# Supplementary Note: Side-Chain Changes in a Nanobody Facing a GNAT-Family Acetyltransferase

## The starting complex

The target is an acetyltransferase of the GNAT family from Actinomycetes, a family of enzymes that transfer acetyl groups from acetyl-CoA. The binder is a nanobody of 112 residues. All structures and binding outcomes described here are computed by a predictive model, not measured. Residues are numbered sequentially along each chain as shown, not by an antibody numbering scheme.

Target sequence: MPSARAVLQRYADMRAADTGSLHGIWLDGKLVGGVLFLNFDAENANCEVGCWLEPAGTGRGLVTRAMRILIDWAVDVRGIHRVEWIAASGNRPSLNVARRLGMSRDGVQRERYPHRGVRHDLEIWSVLAPEWRAARARSARDDH

Starting nanobody sequence: EVQLVESGGGLVQAGGSLRLSCVASGISLRFHVLAWYRQPPGNERDWVATIVRRNTLYADSVKGRFTVSRDNAKNTLYLQMNSLEPEDTATYYCWDHFDKIWGQGTLVTVSS

Predicted structure:
Amino acid sequence: MPSARAVLQRYADMRAADTGSLHGIWLDGKLVGGVLFLNFDAENANCEVGCWLEPAGTGRGLVTRAMRILIDWAVDVRGIHRVEWIAASGNRPSLNVARRLGMSRDGVQRERYPHRGVRHDLEIWSVLAPEWRAARARSARDDH
Amino acid sequence: EVQLVESGGGLVQAGGSLRLSCVASGISLRFHVLAWYRQPPGNERDWVATIVRRNTLYADSVKGRFTVSRDNAKNTLYLQMNSLEPEDTATYYCWDHFDKIWGQGTLVTVSS
């Protein structure tokens, strides 16, 4: 596994190369998904993150690992305080990622998103920088 | 019913340019994860470019030559292809990850 420094450096290099905030997830040389900032409010230190994953990349924890890198950078380098995750109530895989990232559900926007004749509820999940740092510190101890 | 329809393919000399379009019907593409793939003759479908809102990602083989964009008012995804090479010869497909649908493809042939 790359070291924490190597991961942060690779992250900064991707930003410096003007690749935007969309980061690919690669498995065996093929693109199988991505993680990104859907909104980044540096002034108020808030951001929204999102992801997608092709079927070939499922079941391997790839989104969760990539998202930890993204959130670490947001919190440690850019000083983000609040990270949001928004997904439809019926999108269980997405909501499970939010839960694995240690996020808390702030609320539900009832029937917020119309798609194909159905109006979906959107759940708003978030994690705050102190919570993120504390959870990360616990995980580092438990891994050893 | 949701459909994606590609157009703009054709025959072009090496060094030339083409602009491909992918028009969606039955859904709005706004906020969707959209991509271009290509399938060279006799080969597997290869990823070309992805766009999510204003963020883009490109395959190394096309970086600097191809630009993906979208026009939300026209519900259309674009691929501007410059400095075309014979190796770019392929059927080009658009992909909507959210709805899991492919277009039918548009053939691009680049002659030397």
């Amino acid at each position: 596994m790359p070291s924490a420094r190597a991961v942060l450096q690779r992250y900064a290099d991707m930003r410096a190369a003007d690749t935007g905030s969309l980061h690919g997830i690669w498995l065996d040389g093929k693109l199988v998904g991505g993680v990104l900032f859907l909104n980044f409010d540096a002034e108020n230190a808030n951001c929204e993150v999102g992801c997608w994953l092709e079927p070939a990349g499922t079941g391997r924890g790839l989104v969760t690992r990539a998202m930890r890198i993204l959130i670490d950078w947001a919190v440690d380098v850019r000083g983000i305080h609040r990270v949001e995750w928004i997904a439809a109530s019926g999108n269980r895989p997405s909501l499970n990622v939010a839960r694995r990232l240690g996020m808390s559900r702030d609320g539900v926007q009832r029937e917020r998103y119309p798609h194909r004749g159905v109006r979906h509820d959107l759940e708003i999940w978030s994690v705050l920088a102190p919570e993120w740092r504390a959870a990360r510190a616990r995980s580092a101890r438990d891994d050893h | 019913e949701v459909q994606l329809v590609e157009s703009g393919g054709g025959l072009v000399q090496a060094g030339g340019s083409l602009r491909l379009s992918c028009v969606a019907s039955g859904i709005s593409l706004r906020f969707h994860v959209l991509a271009w793939y290509r399938q060279p003759p006799g080969n597997e479908r290869d990823w070309v470019a992805t766009i999510v809102r204003r963020n883009t990602l490109y395959a190394d083989s096309v970086k600097g030559r191809f630009t993906v964009s979208r026009d939300n008012a026209k519900n259309t995804l674009y691929l501007q292809m410059n400095s075309l090479e014979p190796e770019d010869t392929a059927t080009y497909y658009c992909w909507d990850h959210f709805d899991k649908i492919w277009g039918q493809g548009t053939l691009v042939t680049v002659s030397s």

In the starting model, CDR2 lies along target strands. Binder Thr50, Asn55 and Leu57 rest on target Leu22, Val52 meets Leu36, and Arg53 hydrogen-bonds to the backbone of Leu38. CDR3 covers another patch: His97 sits against target Trp52 and Glu54, Phe98 against His115, and Asp99 forms a salt bridge with Arg116 and a hydrogen bond with His115. CDR1 contributes Val33, against Trp52. From the framework, Glu44 pairs with target Lys30, Trp47 covers Trp26 and Leu31, and Val2 touches Arg116.

## CDR3 beside Glu54

The first mutant carries tryptophan 95 to lysine. In the starting design, binder Trp95 makes only slight contact with target Glu54. Tryptophan 95 to lysine, predicted call: no difference. The running best keeps Trp95. Lys95 does form a modelled salt bridge with Glu54, as opposite charges allow, but this brings no predicted gain.

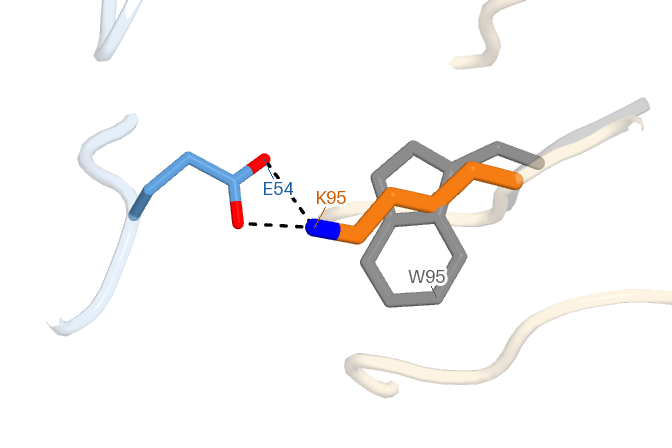
Tryptophan 95 to lysine beside target Glu54, with the old side chain in gray, the new one in orange and the target residue in blue. Each close-up shows one of several predicted models, with close polar atoms joined by dashes; the text follows the consensus of the predictions, so the two can differ.

## The CDR2 loop over Ser21 and Leu22

The next mutation is asparagine 55 to aspartate. Binder Asn55 hydrogen-bonds to the backbone of target Ser21 and packs against Leu22. One would expect the Asp55 mutant, compared with the running best, to bind the target more tightly, and it becomes the new running best. Asp55 keeps the Leu22 contact but loses the hydrogen bond. Nearby, Val52 gains Trp52 and Leu57 gains Ala17, while Thr50 lets go of Leu22. These mixed changes do not clearly explain the predicted gain.

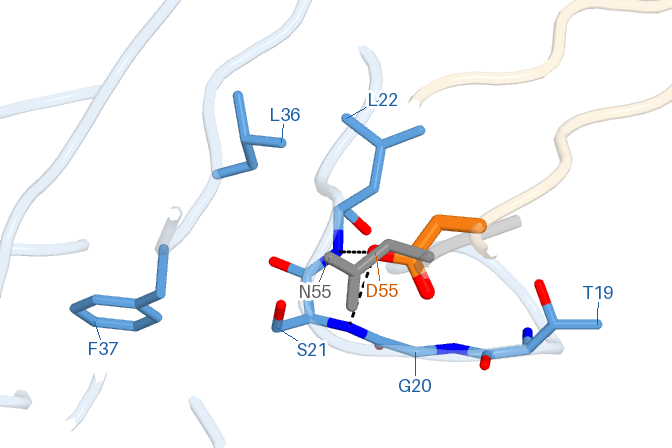
Asparagine 55 to aspartate, near target Ser21 and Leu22.

Another mutant combines arginine 30 to lysine, arginine 54 to glutamine and aspartate 55 to phenylalanine. Arg30 has no steady target contact, Arg54 only grazes Thr19, and Asp55 rests on Leu22. Predicted affinity for this triple mutant goes down, so the Asp55 design remains the running best. Phe55 now sits on Gly20 rather than Leu22, and Leu57 loses Ala17, although binder His32 gains a hydrogen bond to Tyr113. The poorer cover of Leu22 may contribute, but the three mutations cannot be separated.

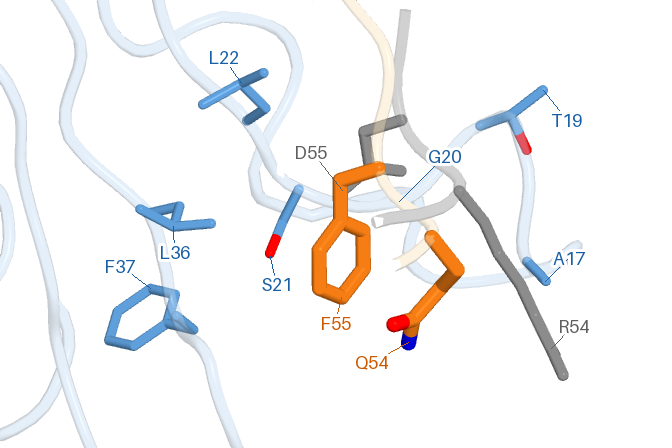
Aspartate 55 to phenylalanine and arginine 54 to glutamine, near target Gly20, Ser21 and Leu22.

## CDR3 at His115 and Arg116

Here the mutation is aspartate 99 to leucine. Binder Asp99 holds target Arg116 through a salt bridge and His115 through a hydrogen bond. Aspartate 99 to leucine, predicted call: far worse. The running best retains Asp99. The model gives no trustworthy placement for the mutant, so its new contacts cannot be read. A likely reason is that leucine, being uncharged and apolar, can replace neither polar interaction.

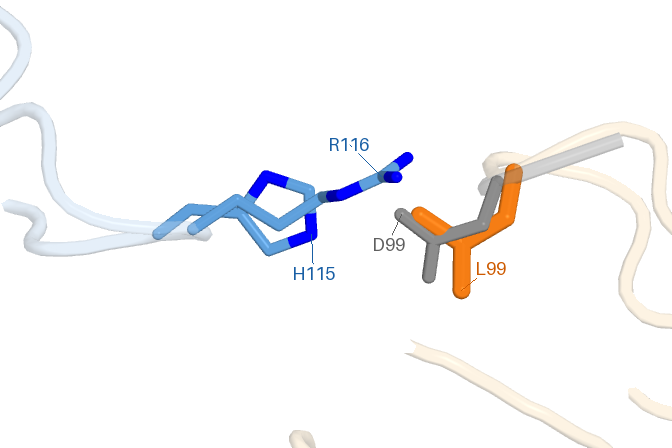
Aspartate 99 to leucine, laid onto the earlier design's pose, near target His115 and Arg116.

## CDR2 along the strands, with its CDR1 and CDR3 neighbours

One mutant joins threonine 50 to alanine, valine 52 to isoleucine and aspartate 55 to asparagine. Thr50 packs on target Trp52, Val52 touches Leu22, Leu36 and Trp52, and Asp55 covers Leu22. One would expect this triple mutant, compared with the running best, to bind the target far more weakly; it is set aside. No reliable pose emerges. Asn55 alone is already known from the starting design, so the large predicted loss probably involves Ala50, Ile52 or the combination, but nothing here tells them apart.

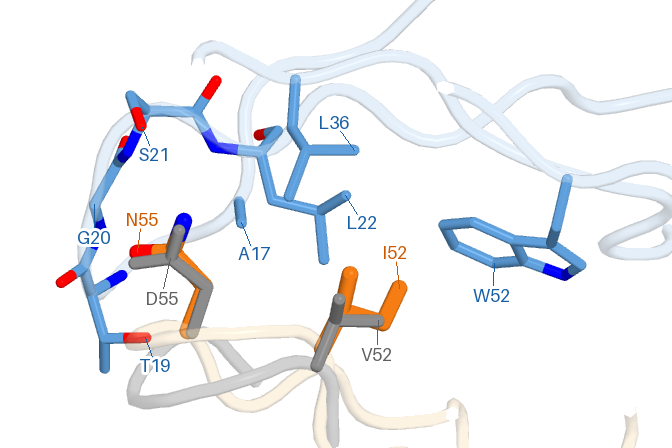
Aspartate 55 to asparagine and valine 52 to isoleucine, laid onto the earlier design's pose, near target Leu22, Leu36 and Trp52.

At the end of CDR2, the mutation is tyrosine 58 to glutamine. Binder Tyr58 has only marginal contact with target Trp26. Predicted affinity for the Gln58 mutant stays about the same, and the running best keeps Tyr58. Gln58 has no steady contact, and Leu57 loses Ala17. Since Tyr58 contributes little contact to begin with, a small effect is unsurprising.

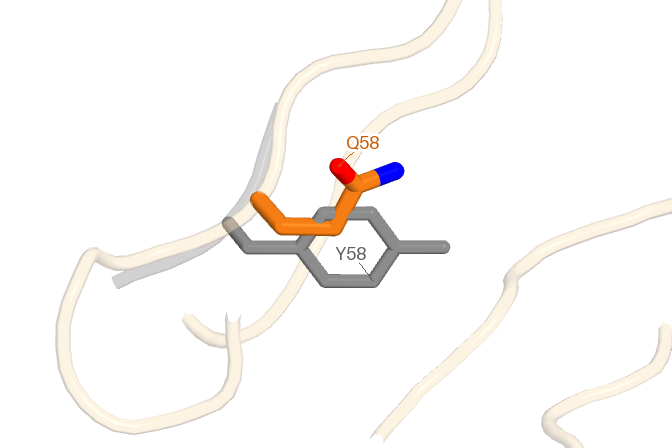
Tyrosine 58 to glutamine, with no target residue close enough to be drawn.

A further mutant brings together valine 33 to proline, valine 52 to proline and aspartate 55 to serine. Val33 sits on target Trp52, Val52 spans Leu22, Leu36 and Trp52, and Asp55 touches Leu22. This triple mutant, predicted call: far worse. The running best is unchanged. Without a dependable pose, the contacts offer no explanation, and the two prolines and the serine cannot be judged separately.

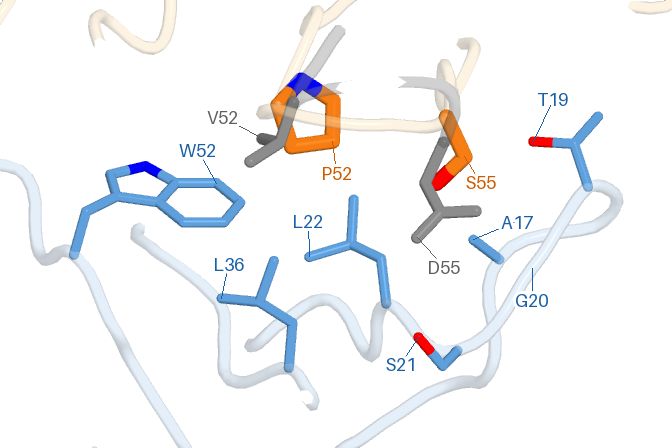
Aspartate 55 to serine and valine 52 to proline, laid onto the earlier design's pose, near target Leu22, Leu36 and Trp52.

The following mutant has aspartate 55 to threonine, leucine 57 to phenylalanine and tryptophan 95 to tyrosine. Asp55 covers target Leu22, Leu57 reaches Ala17, Leu22 and Leu31, and Trp95 hydrogen-bonds to Glu54. One would expect this triple mutant, compared with the running best, to bind the target far more weakly, and it is not carried forward. Again no pose can be trusted. The larger Phe57 may fit poorly where Leu57 was surrounded by contacts, but this remains a guess among three changes.

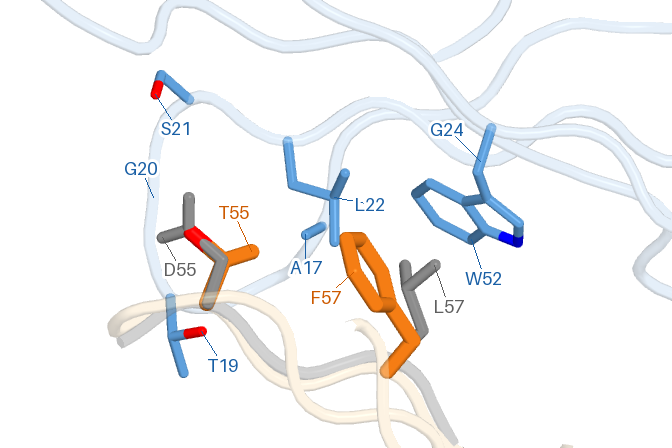
Leucine 57 to phenylalanine and aspartate 55 to threonine, laid onto the earlier design's pose, near target Ala17, Leu22 and Trp52.

Phenylalanine returns to position 55 in a mutant with phenylalanine 31 to asparagine, arginine 54 to glutamine and aspartate 55 to phenylalanine. Phe31 has no steady target contact, Arg54 skims Thr19, and Asp55 rests on Leu22. Predicted affinity for this triple mutant goes up by a large margin, and it becomes the new running best. Phe55 packs on both Ser21 and Leu22, while Thr50 moves from Trp52 to Leu31 and Val52 releases Leu36. An aromatic, apolar ring plausibly suits Leu22, which Phe55 misses in the earlier mutant with Lys30. Asn31 and Gln54 touch nothing steadily, yet their share in the gain is unresolved.

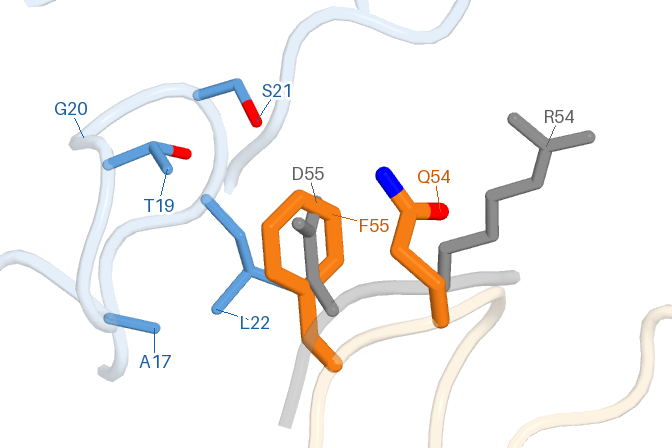
Aspartate 55 to phenylalanine and arginine 54 to glutamine, near target Ser21 and Leu22.

## CDR1 against Trp52

Now the mutation is valine 33 to tyrosine. Binder Val33 packs on target Trp52. Valine 33 to tyrosine, predicted call: no real difference. The running best keeps Val33. Tyr33 still packs on Trp52, and Thr50 regains that residue too. Binder Tyr37 takes up a hydrogen bond to Glu54 and touches Pro55, while Trp95 gives up Glu54. Preserved contact with Trp52 and this exchange around Glu54 are consistent with the even result.

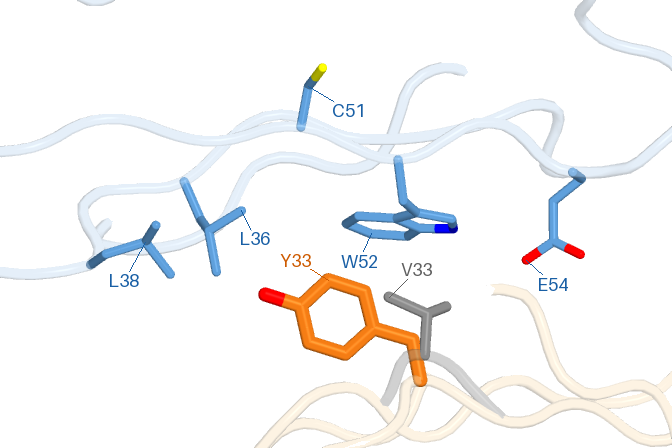
Valine 33 to tyrosine, near target Trp52 and Glu54.

## CDR2 and CDR3 across the interface

The next mutant spans both loops: threonine 50 to serine, arginine 53 to tyrosine and phenylalanine 98 to proline. Thr50 packs on target Leu31, Arg53 packs on Leu38 and hydrogen-bonds to its backbone, and Phe98 covers Tyr113 and His115. One would expect this triple mutant, compared with the running best, to bind the target far more weakly, so it is dropped. Ser50 now hydrogen-bonds to Glu54, and Tyr53 packs on Leu36 and Leu38 without the backbone hydrogen bond. Pro98 has no steady contact, and His97 and Trp95 both leave Glu54. Losing the aromatic cover of Phe98 may matter, but no single mutation can be blamed.

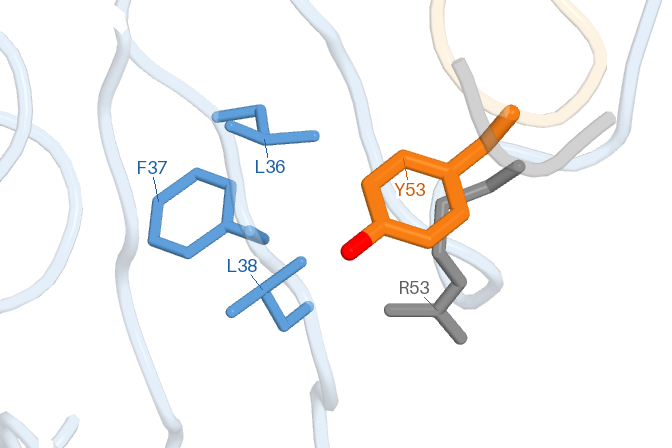
Arginine 53 to tyrosine, near target Leu36 and Leu38.

Position 55 is then changed alone, phenylalanine 55 to asparagine. Phe55 packs on target Ser21 and Leu22. Predicted affinity for the Asn55 mutant goes down by a large margin, and the running best keeps Phe55. The binder shifts in the model. Asn55 touches Gly20 and Ser21 and hydrogen-bonds to the Ser21 backbone, but leaves Leu22, and binder Asp46 loses its salt bridge with Lys30. The small polar side chain probably cannot replace the apolar cover that phenylalanine gives Leu22.

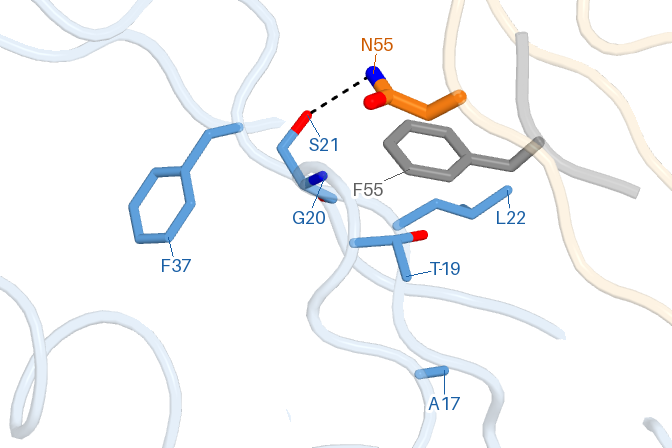
Phenylalanine 55 to asparagine, near target Gly20, Ser21 and Leu22.

Two positions along comes leucine 57 to isoleucine. Binder Leu57 packs on target Leu22 and Leu31. Leucine 57 to isoleucine, predicted call: better. The Ile57 mutant becomes the new running best. Ile57 keeps Leu31, gives up Leu22 and gains Tyr11 and Trp26. The side chain stays apolar and similar in size, so the likeliest benefit is this wider contact with apolar and aromatic neighbours.

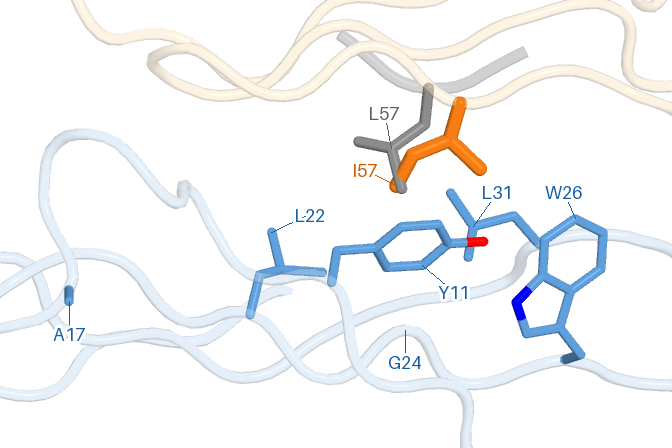
Leucine 57 to isoleucine, near target Tyr11, Trp26 and Leu31.

Another mutant pairs the two loops again, with arginine 53 to leucine, glutamine 54 to serine and aspartate 99 to tyrosine. Arg53 packs on target Leu38 and hydrogen-bonds to its backbone, Gln54 hydrogen-bonds to Asp13, and Asp99 engages His115 and Arg116. One would expect this triple mutant, compared with the running best, to bind the target far more weakly; the running best stands. No pose is reliable enough to read. Loss of the negative charge facing Arg116 is a plausible contributor, in line with the Leu99 mutant, though the other two changes may also cost affinity.

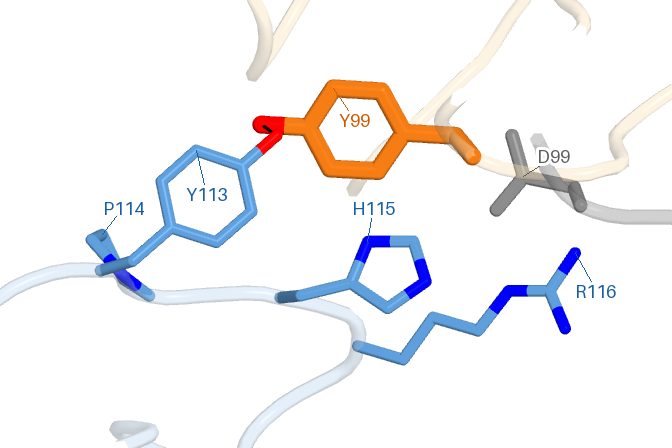
Aspartate 99 to tyrosine, near target His115 and Arg116.

## CDR1 away from the contact surface

The last mutation is leucine 29 to isoleucine. Binder Leu29 has no steady target contact. Predicted affinity for the Ile29 mutant stays about the same, and Leu29 is kept. Ile29 has no steady contact either, although Phe55 gains Gly20. A swap between two apolar residues away from the target would be expected to change little.

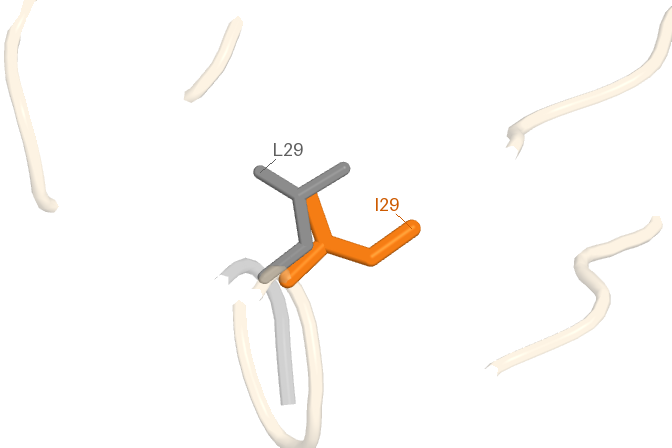
Leucine 29 to isoleucine, with no target residue close enough to be drawn.

## The overall best and what this target wants

The overall best is the Ile57 mutant, which differs from the start by Asn31, Gln54, Phe55 and Ile57. It is predicted to bind far more tightly than the starting design.

Final nanobody sequence: EVQLVESGGGLVQAGGSLRLSCVASGISLRNHVLAWYRQPPGNERDWVATIVRQFTIYADSVKGRFTVSRDNAKNTLYLQMNSLEPEDTATYYCWDHFDKIWGQGTLVTVSS

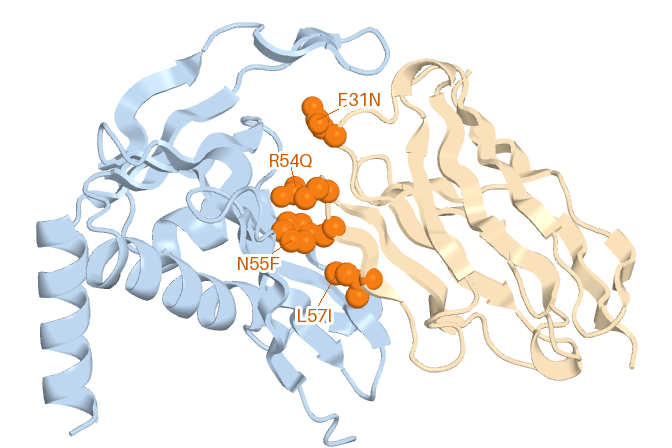
The whole final complex, with the target in pale blue, the binder in pale orange and the side chains that differ from the start as orange spheres.

The predictions favor an apolar CDR2 surface over the target strands. Position 55 wants a large aromatic side chain: Phe55 reaches Leu22 and its neighbours, and returning it to asparagine alone is costly. Its surroundings still matter, since phenylalanine fared worse beside Lys30. Position 57 favors isoleucine over leucine, near Tyr11, Trp26 and Leu31; phenylalanine there appears only in a failing combination.

At position 99, the predictions favor an acid facing Arg116 and His115. Leucine alone is strongly disfavored, and tyrosine fails in company. Arg53, with its hydrogen bond to the Leu38 backbone, is best kept, as are Thr50 and Val52, although their replacements were tried only in groups. Gln54 can hydrogen-bond to Asp13, but its own value is untested.

Position 33 accepts valine or tyrosine against Trp52, and positions 29 and 58 tolerate the single changes tried. At position 95, lysine matched tryptophan in the starting design, so a salt bridge to Glu54 is not a sure gain. Above all, the predictions advise against removing the charge at 99 or the aromatic ring at 55, and suggest caution with several simultaneous changes at contacting positions.